Interviewer: What is the target?

Designer: An inositolphosphotransferase Aur1/Ipt1 domain-containing protein from Frankiaceae, possibly just one domain of it. The binder is a nanobody.

Interviewer: Here are the sequences, each numbered sequentially.

Target: MTAPTAGPTRVGVHIAEDIDYYASPLGDPEIVAEERRHFADGTWTAYLLCTVVECPHCGHHYTTDALAGVVVETTSLVDAIVWADDPSLADADDYLHEQIRDLIDTEQANPTPPTEWVPLPVP

Starting nanobody: QVQLVESGGGLVQPGGSLRLSCAASGSTSRIPKMGWYRQAPGEQRESVASMNGAGLALYADSVKGRFTISRDNAKNTVALQMNSLKPEDTAVYYCHAISSERGRYGEYWGQGTQVTVSS

Predicted starting complex, target first:
Amino acid sequence: MTAPTAGPTRVGVHIAEDIDYYASPLGDPEIVAEERRHFADGTWTAYLLCTVVECPHCGHHYTTDALAGVVVETTSLVDAIVWADDPSLADADDYLHEQIRDLIDTEQANPTPPTEWVPLPVP
Amino acid sequence: QVQLVESGGGLVQPGGSLRLSCAASGSTSRIPKMGWYRQAPGEQRESVASMNGAGLALYADSVKGRFTISRDNAKNTVALQMNSLKPEDTAVYYCHAISSERGRYGEYWGQGTQVTVSS
Repeated sequence: MTAPTAGPTRVGVHIAEDIDYYASPLGDPEIVAEERRHFADGTWTAYLLCTVVECPHCGHHYTTDALAGVVVETTSLVDAIVWADDPSLADADDYLHEQIRDLIDTEQANPTPPTEWVPLPVP
Repeated sequence: QVQLVESGGGLVQPGGSLRLSCAASGSTSRIPKMGWYRQAPGEQRESVASMNGAGLALYADSVKGRFTISRDNAKNTVALQMNSLKPEDTAVYYCHAISSERGRYGEYWGQGTQVTVSS
């Protein structure tokens, strides 16, 4: 009897609401004011995107990078992980998916050493 | 770390047009907000046009209908099409960006490009 062979390190992006963005008024004051109107009516959300790696041996999730302040139309993807093999990454051309692809591509091109992995907080 | 490089400034006659361009280097996908400011001698720097990730574009009242901001997300570039230029538009134009690096915000400015509107 053999243990299952560990697969390659899986890379994805965890999508969370960027709570700190709402407290940090960065950029043109008129843009920030307009963003706040859309946050209040729920049409836009500020997202925090965290690059995630899954340990092939234990299955635990770790973060290696983050992109904050991603203001886009509100999506159902919040609290999800979009993995590198998700079909939506091949077809979608909106800003959110472009940022997800870039984070994944960056990690895959220069993998973060496991000694630098930070546990991903669970919701 | 983000470095912004502007181009497209110059001398133009009143009623003319110019297109400014700005490319972000050092991070091609980590710039949630970009825009343009300008400063004439002896004046405070003022916002001209800005754009966020949702595609919202806002303009100073003095340039509405004459200037158009656009952004290429794949190249992390922003452009400002300036039509119907007036002598009052004479200024140094600065590219501006809000970056996110490892979840932390940074604010960056280009070195500026001179626009001169004169007969």

Where is the site?

Designer: It spans the target's loops and helices from D18 to E35, strand residues W44 and A66 to E73, and helical Y95. All structures and outcomes here are computed, with nothing measured in a lab.

Interviewer: Judge the nanobody variant with R30L, L56N and L58T: does predicted binding drop?

Designer: Yes, sharply. Originally, R30 in CDR1 forms a salt bridge with target D65, while CDR2's L56 and L58 rest against target W44, I31 and E34. The variant cannot be placed reliably. Losing charge or hydrophobic surface could each be responsible.

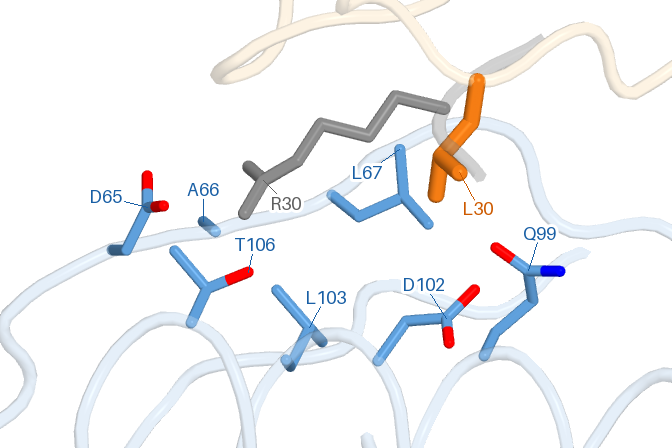
R30L near target D65 and L67, with the old side chain gray, the new orange and target residues blue. Dashes in these pictures mark polar contacts in a single prediction; the description keeps to bonds found in a majority of the models.

Interviewer: True or false: with G53R, the nanobody is predicted to bind less well than the best design so far.

Designer: True, far less well. G53 in CDR2 only grazes target V71 and Y95, and with arginine no dependable pose emerges. This version of the loop may not accommodate it.

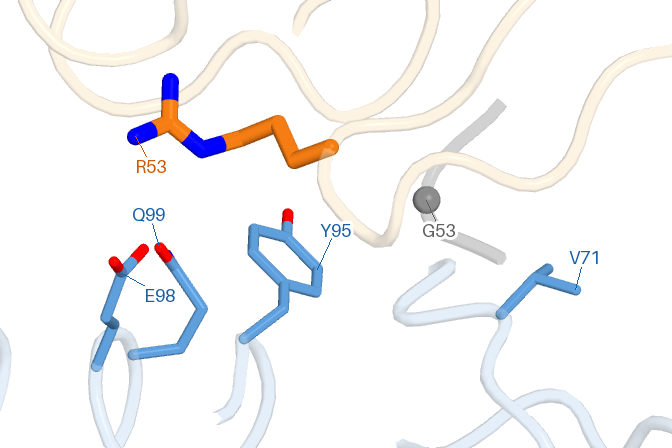
G53R near target V71 and Y95.

Interviewer: I need a binder at least as good as the best design so far. Does G103H clear that bar?

Designer: No, its predicted binding falls short. G103 in CDR3 makes a backbone hydrogen bond with target A66, whereas histidine finds no stable contact. Glycine's flexibility may permit that pairing.

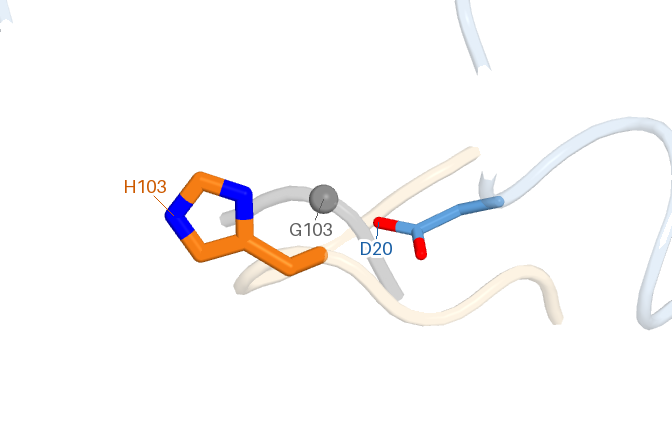
G103H near target D20, with the old binder laid onto the new pose.

Interviewer: Is the variant with A54I and Y105R predicted to bind more strongly or more weakly?

Designer: Much more weakly. A54 in CDR2 pairs backbones with target V71. Y105 in CDR3 lies against target Y21, L26, A68 and G69, hydrogen-bonding to D18 and G69's backbone. The variant's placement is uncertain, and either replacement could be the cause.

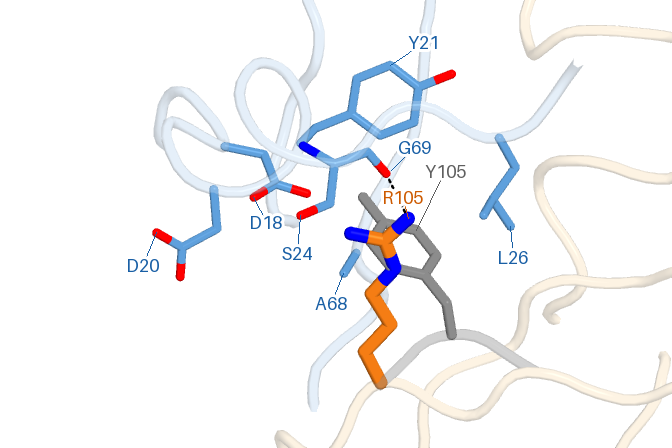
Y105R near target D18, Y21 and G69.

Interviewer: Judge T28I, L56I and R102D together: does predicted binding drop?

Designer: Yes, it drops. T28 in CDR1 has no consistent contact, L56 meets target W44, and R102 in CDR3 brushes target D65 and A66. Aspartate might repel D65, but without a trustworthy pose the cause stays open.

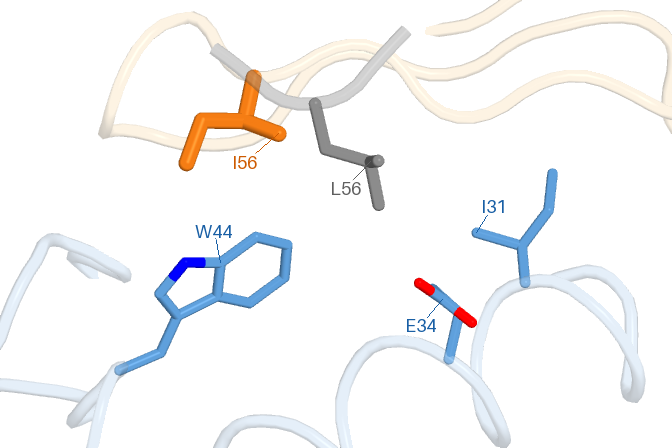
L56I near target I31, E34 and W44.

Interviewer: True or false: R30S with I98V weakens predicted binding.

Designer: False, it improves, and both carry forward. Serine gives up the salt bridge to target D65, stays against L67 and hydrogen-bonds to the A68 and G69 backbone. Valine in CDR3 retains isoleucine's contact with target L26. The pose shifts: binder P32 gains target Y21 and binder K33 gains I31, while binder S100 and G103 lose their hydrogen bonds to the strand. Smaller side chains may allow a closer fit.

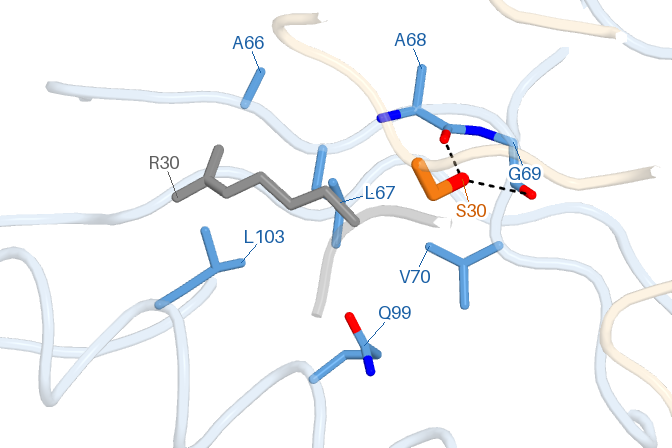
R30S near target L67, A68 and G69.

Interviewer: Does N52R with A54V at least match the best design so far?

Designer: No, it is predicted to fall far short. N52 in CDR2 hydrogen-bonds to target E35, and A54 sits against target W44 and V71. No clear pose remains, so the nearby acid apparently isn't enough to make this pair work.

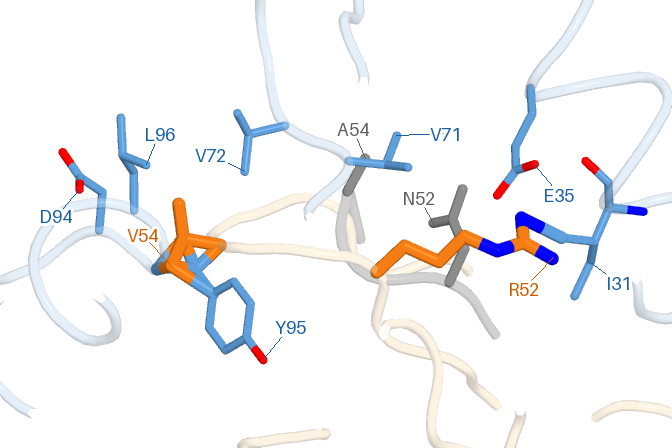
N52R and A54V near target I31, E35 and V71.

Interviewer: Stronger or weaker with Y105K alone?

Designer: Much weaker, by prediction, with no convincing placement. Tyrosine now touches target D20, Y21, S24 and G69, and keeps both hydrogen bonds. Lysine complements the acids in charge, but probably cannot substitute for the broad ring and its hydroxyl.

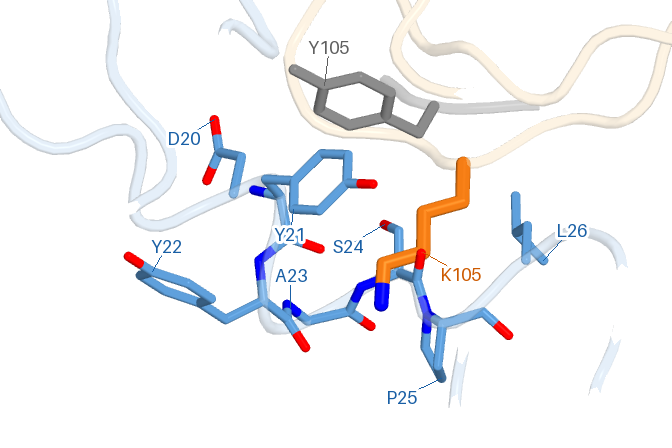
Y105K near target D20, Y21 and S24, with the variant laid onto the earlier pose.

Interviewer: Judge G53P, A54M and L58Y together: does predicted binding drop?

Designer: No, it climbs, and all three are kept. Proline settles against target Y95, which glycine only skimmed. Methionine extends alanine's W44 and V71 contacts to V72, though the backbone pairing goes. Tyrosine adds target D28 to leucine's E30 and I31, while binder S50 loses D28 and I31. Fuller surface coverage plausibly helps, but the credit can't be divided here.

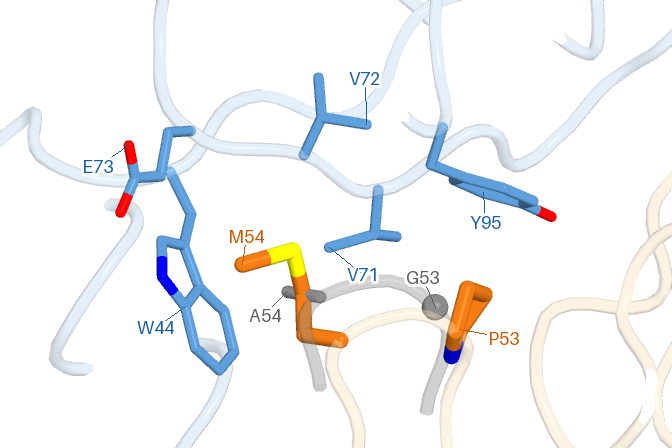
A54M and G53P near target W44, V71, V72 and Y95.

Interviewer: True or false: K33F with Y105F lowers predicted binding.

Designer: True, greatly. K33 in CDR1 forms a salt bridge with target E35 and hydrogen bonds with Y21 and the L26 backbone. Phenylalanine's side chain offers neither, and at 105 it lacks tyrosine's hydroxyl. The pose becomes unreliable, and either loss could explain it.

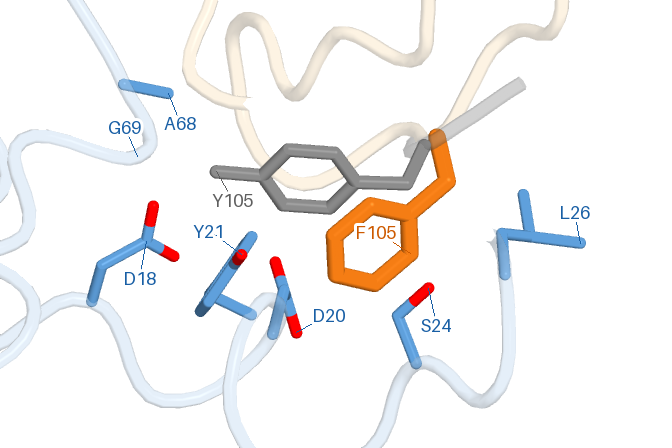
Y105F near target D18, Y21 and G69, with the variant laid onto the earlier pose.

Interviewer: Does N52I hold its own against the best design so far?

Designer: No, predicted binding is weaker. Isoleucine trades the hydrogen bond to target E35 for contact with I31 and W44, and binder K33 loses its bond to Y21. The polar links seem worth more than the added hydrophobic contact.

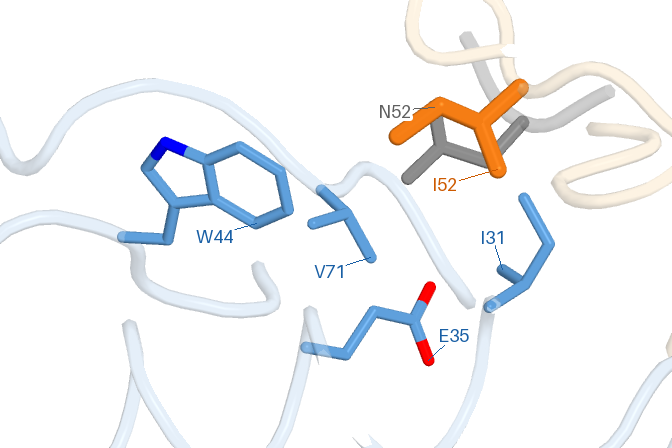
N52I near target I31, E35 and W44.

Interviewer: Stronger or weaker with S30R, P32I and Y58L?

Designer: Far weaker in the prediction. Arginine regains target D65, but serine's contact with L67 and its current hydrogen bond to Y95 disappear. Isoleucine keeps target G69 and loses Y21, while leucine keeps only I31. The pose shifts, returning binder S100 to the strand and costing binder K33 its hold on L26 and I31. The salt bridge evidently doesn't compensate.

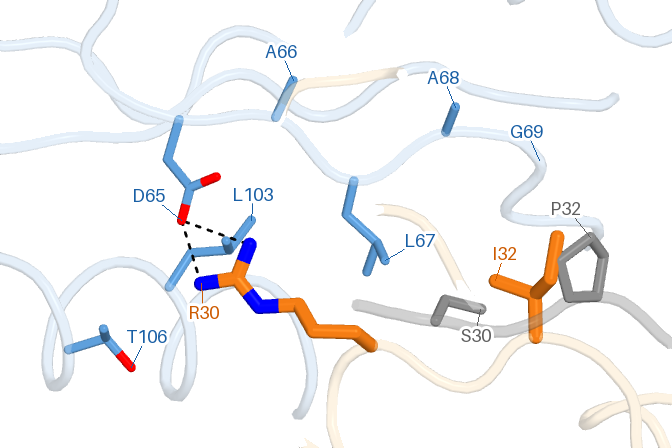
S30R and P32I near target D65, L67 and G69.

Interviewer: Judge P53R: does predicted binding drop?

Designer: No, it rises, and R53 stays. Arginine lies against target Y95 as proline does and adds a hydrogen bond to it, although binder K33 loses its bond to Y21. The same residue fares badly in the starting design, so its benefit presumably depends on the intervening replacements.

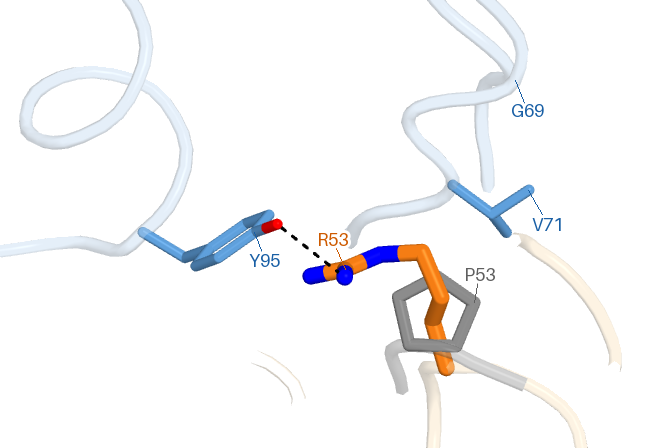
P53R near target V71 and Y95.

Interviewer: True or false: T28D, V98G and G103I together reduce predicted binding.

Designer: True, by a wide margin. T28 hardly reaches target A66 and L67, G103 just skirts D20, and V98 leans on L26. Glycine removes that hydrophobic side chain, but with no settled pose I can't single it out.

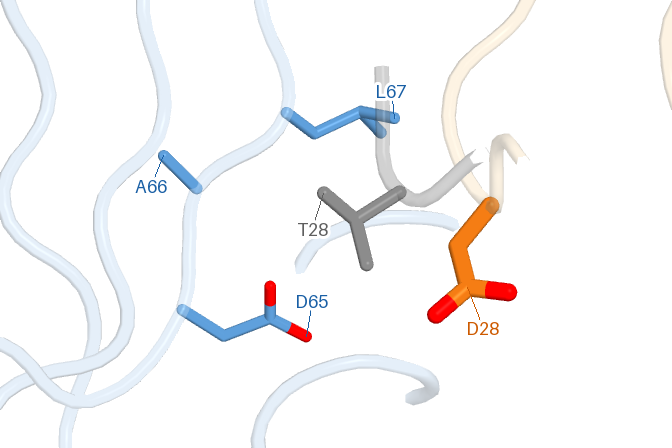
T28D near target D65, A66 and L67, with the variant laid onto the earlier pose.

Interviewer: Is M54A at least as good as the best design so far?

Designer: No, it is expected to bind less well. Methionine spans target W44, V71, V72 and E73, whereas alanine touches only Y95. Binder S30 gains a bond to the A68 backbone, yet the overall loss suggests that methionine's reach matters.

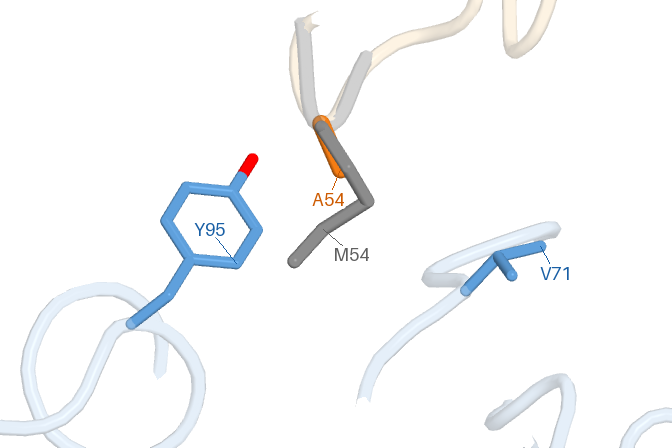
M54A near target V71 and Y95, with the old binder laid onto the new pose.

Interviewer: Stronger or weaker with E107K?

Designer: Predicted binding is much weaker. E107 in CDR3 rests against target L26. Lysine makes no lasting contact, and binder R53 loses its hydrogen bond to Y95. Those changes don't fully explain so large a fall.

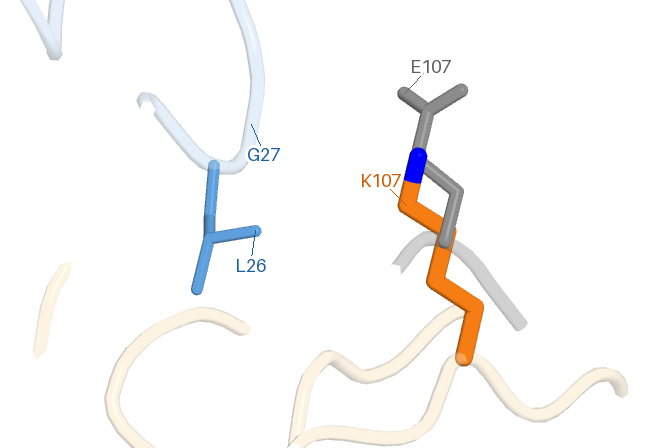
E107K near target L26 and G27.

Interviewer: Which design comes out best overall?

Designer: The one carrying R30S, G53R, A54M, L58Y and I98V. It is predicted to bind far better than the start, with moderate confidence in the interface.

Its sequence: QVQLVESGGGLVQPGGSLRLSCAASGSTSSIPKMGWYRQAPGEQRESVASMNRMGLAYYADSVKGRFTISRDNAKNTVALQMNSLKPEDTAVYYCHAVSSERGRYGEYWGQGTQVTVSS

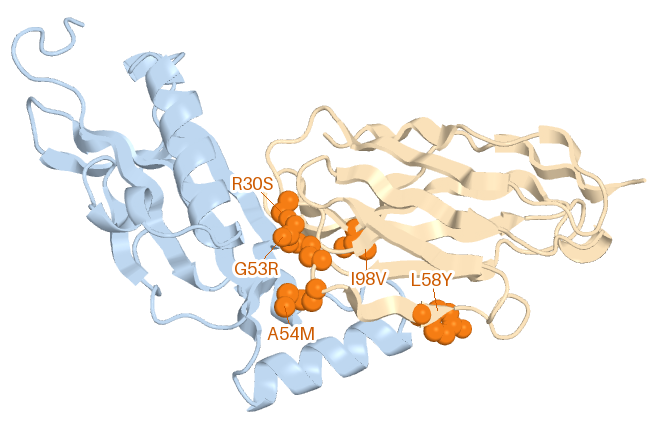
The final complex, with the target pale blue, the binder pale orange and changed side chains as orange spheres.

Interviewer: What does this target want from a binder?

Designer: The predictions favor hydrogen-bond donors for target E35, supplied by binder K33 and N52, and tyrosine at binder 105 beside target D18, Y21 and G69. They favor methionine's long hydrophobic chain at 54 across target W44 and V71 to E73 and, in this setting, arginine at 53 against Y95.

With less certainty, since they are only changed in groups, they favor small, polar S30 and compact P32 by the target strand, hydrophobic L56 and aromatic Y58 over target I31, and V98 against L26.

They disfavor isoleucine at 52, shrinking 54 to alanine, lysine at 105 or 107 and, at least in the starting pose, histidine at 103. Although the site is acidic, adding positive charge is no dependable route to better predicted binding.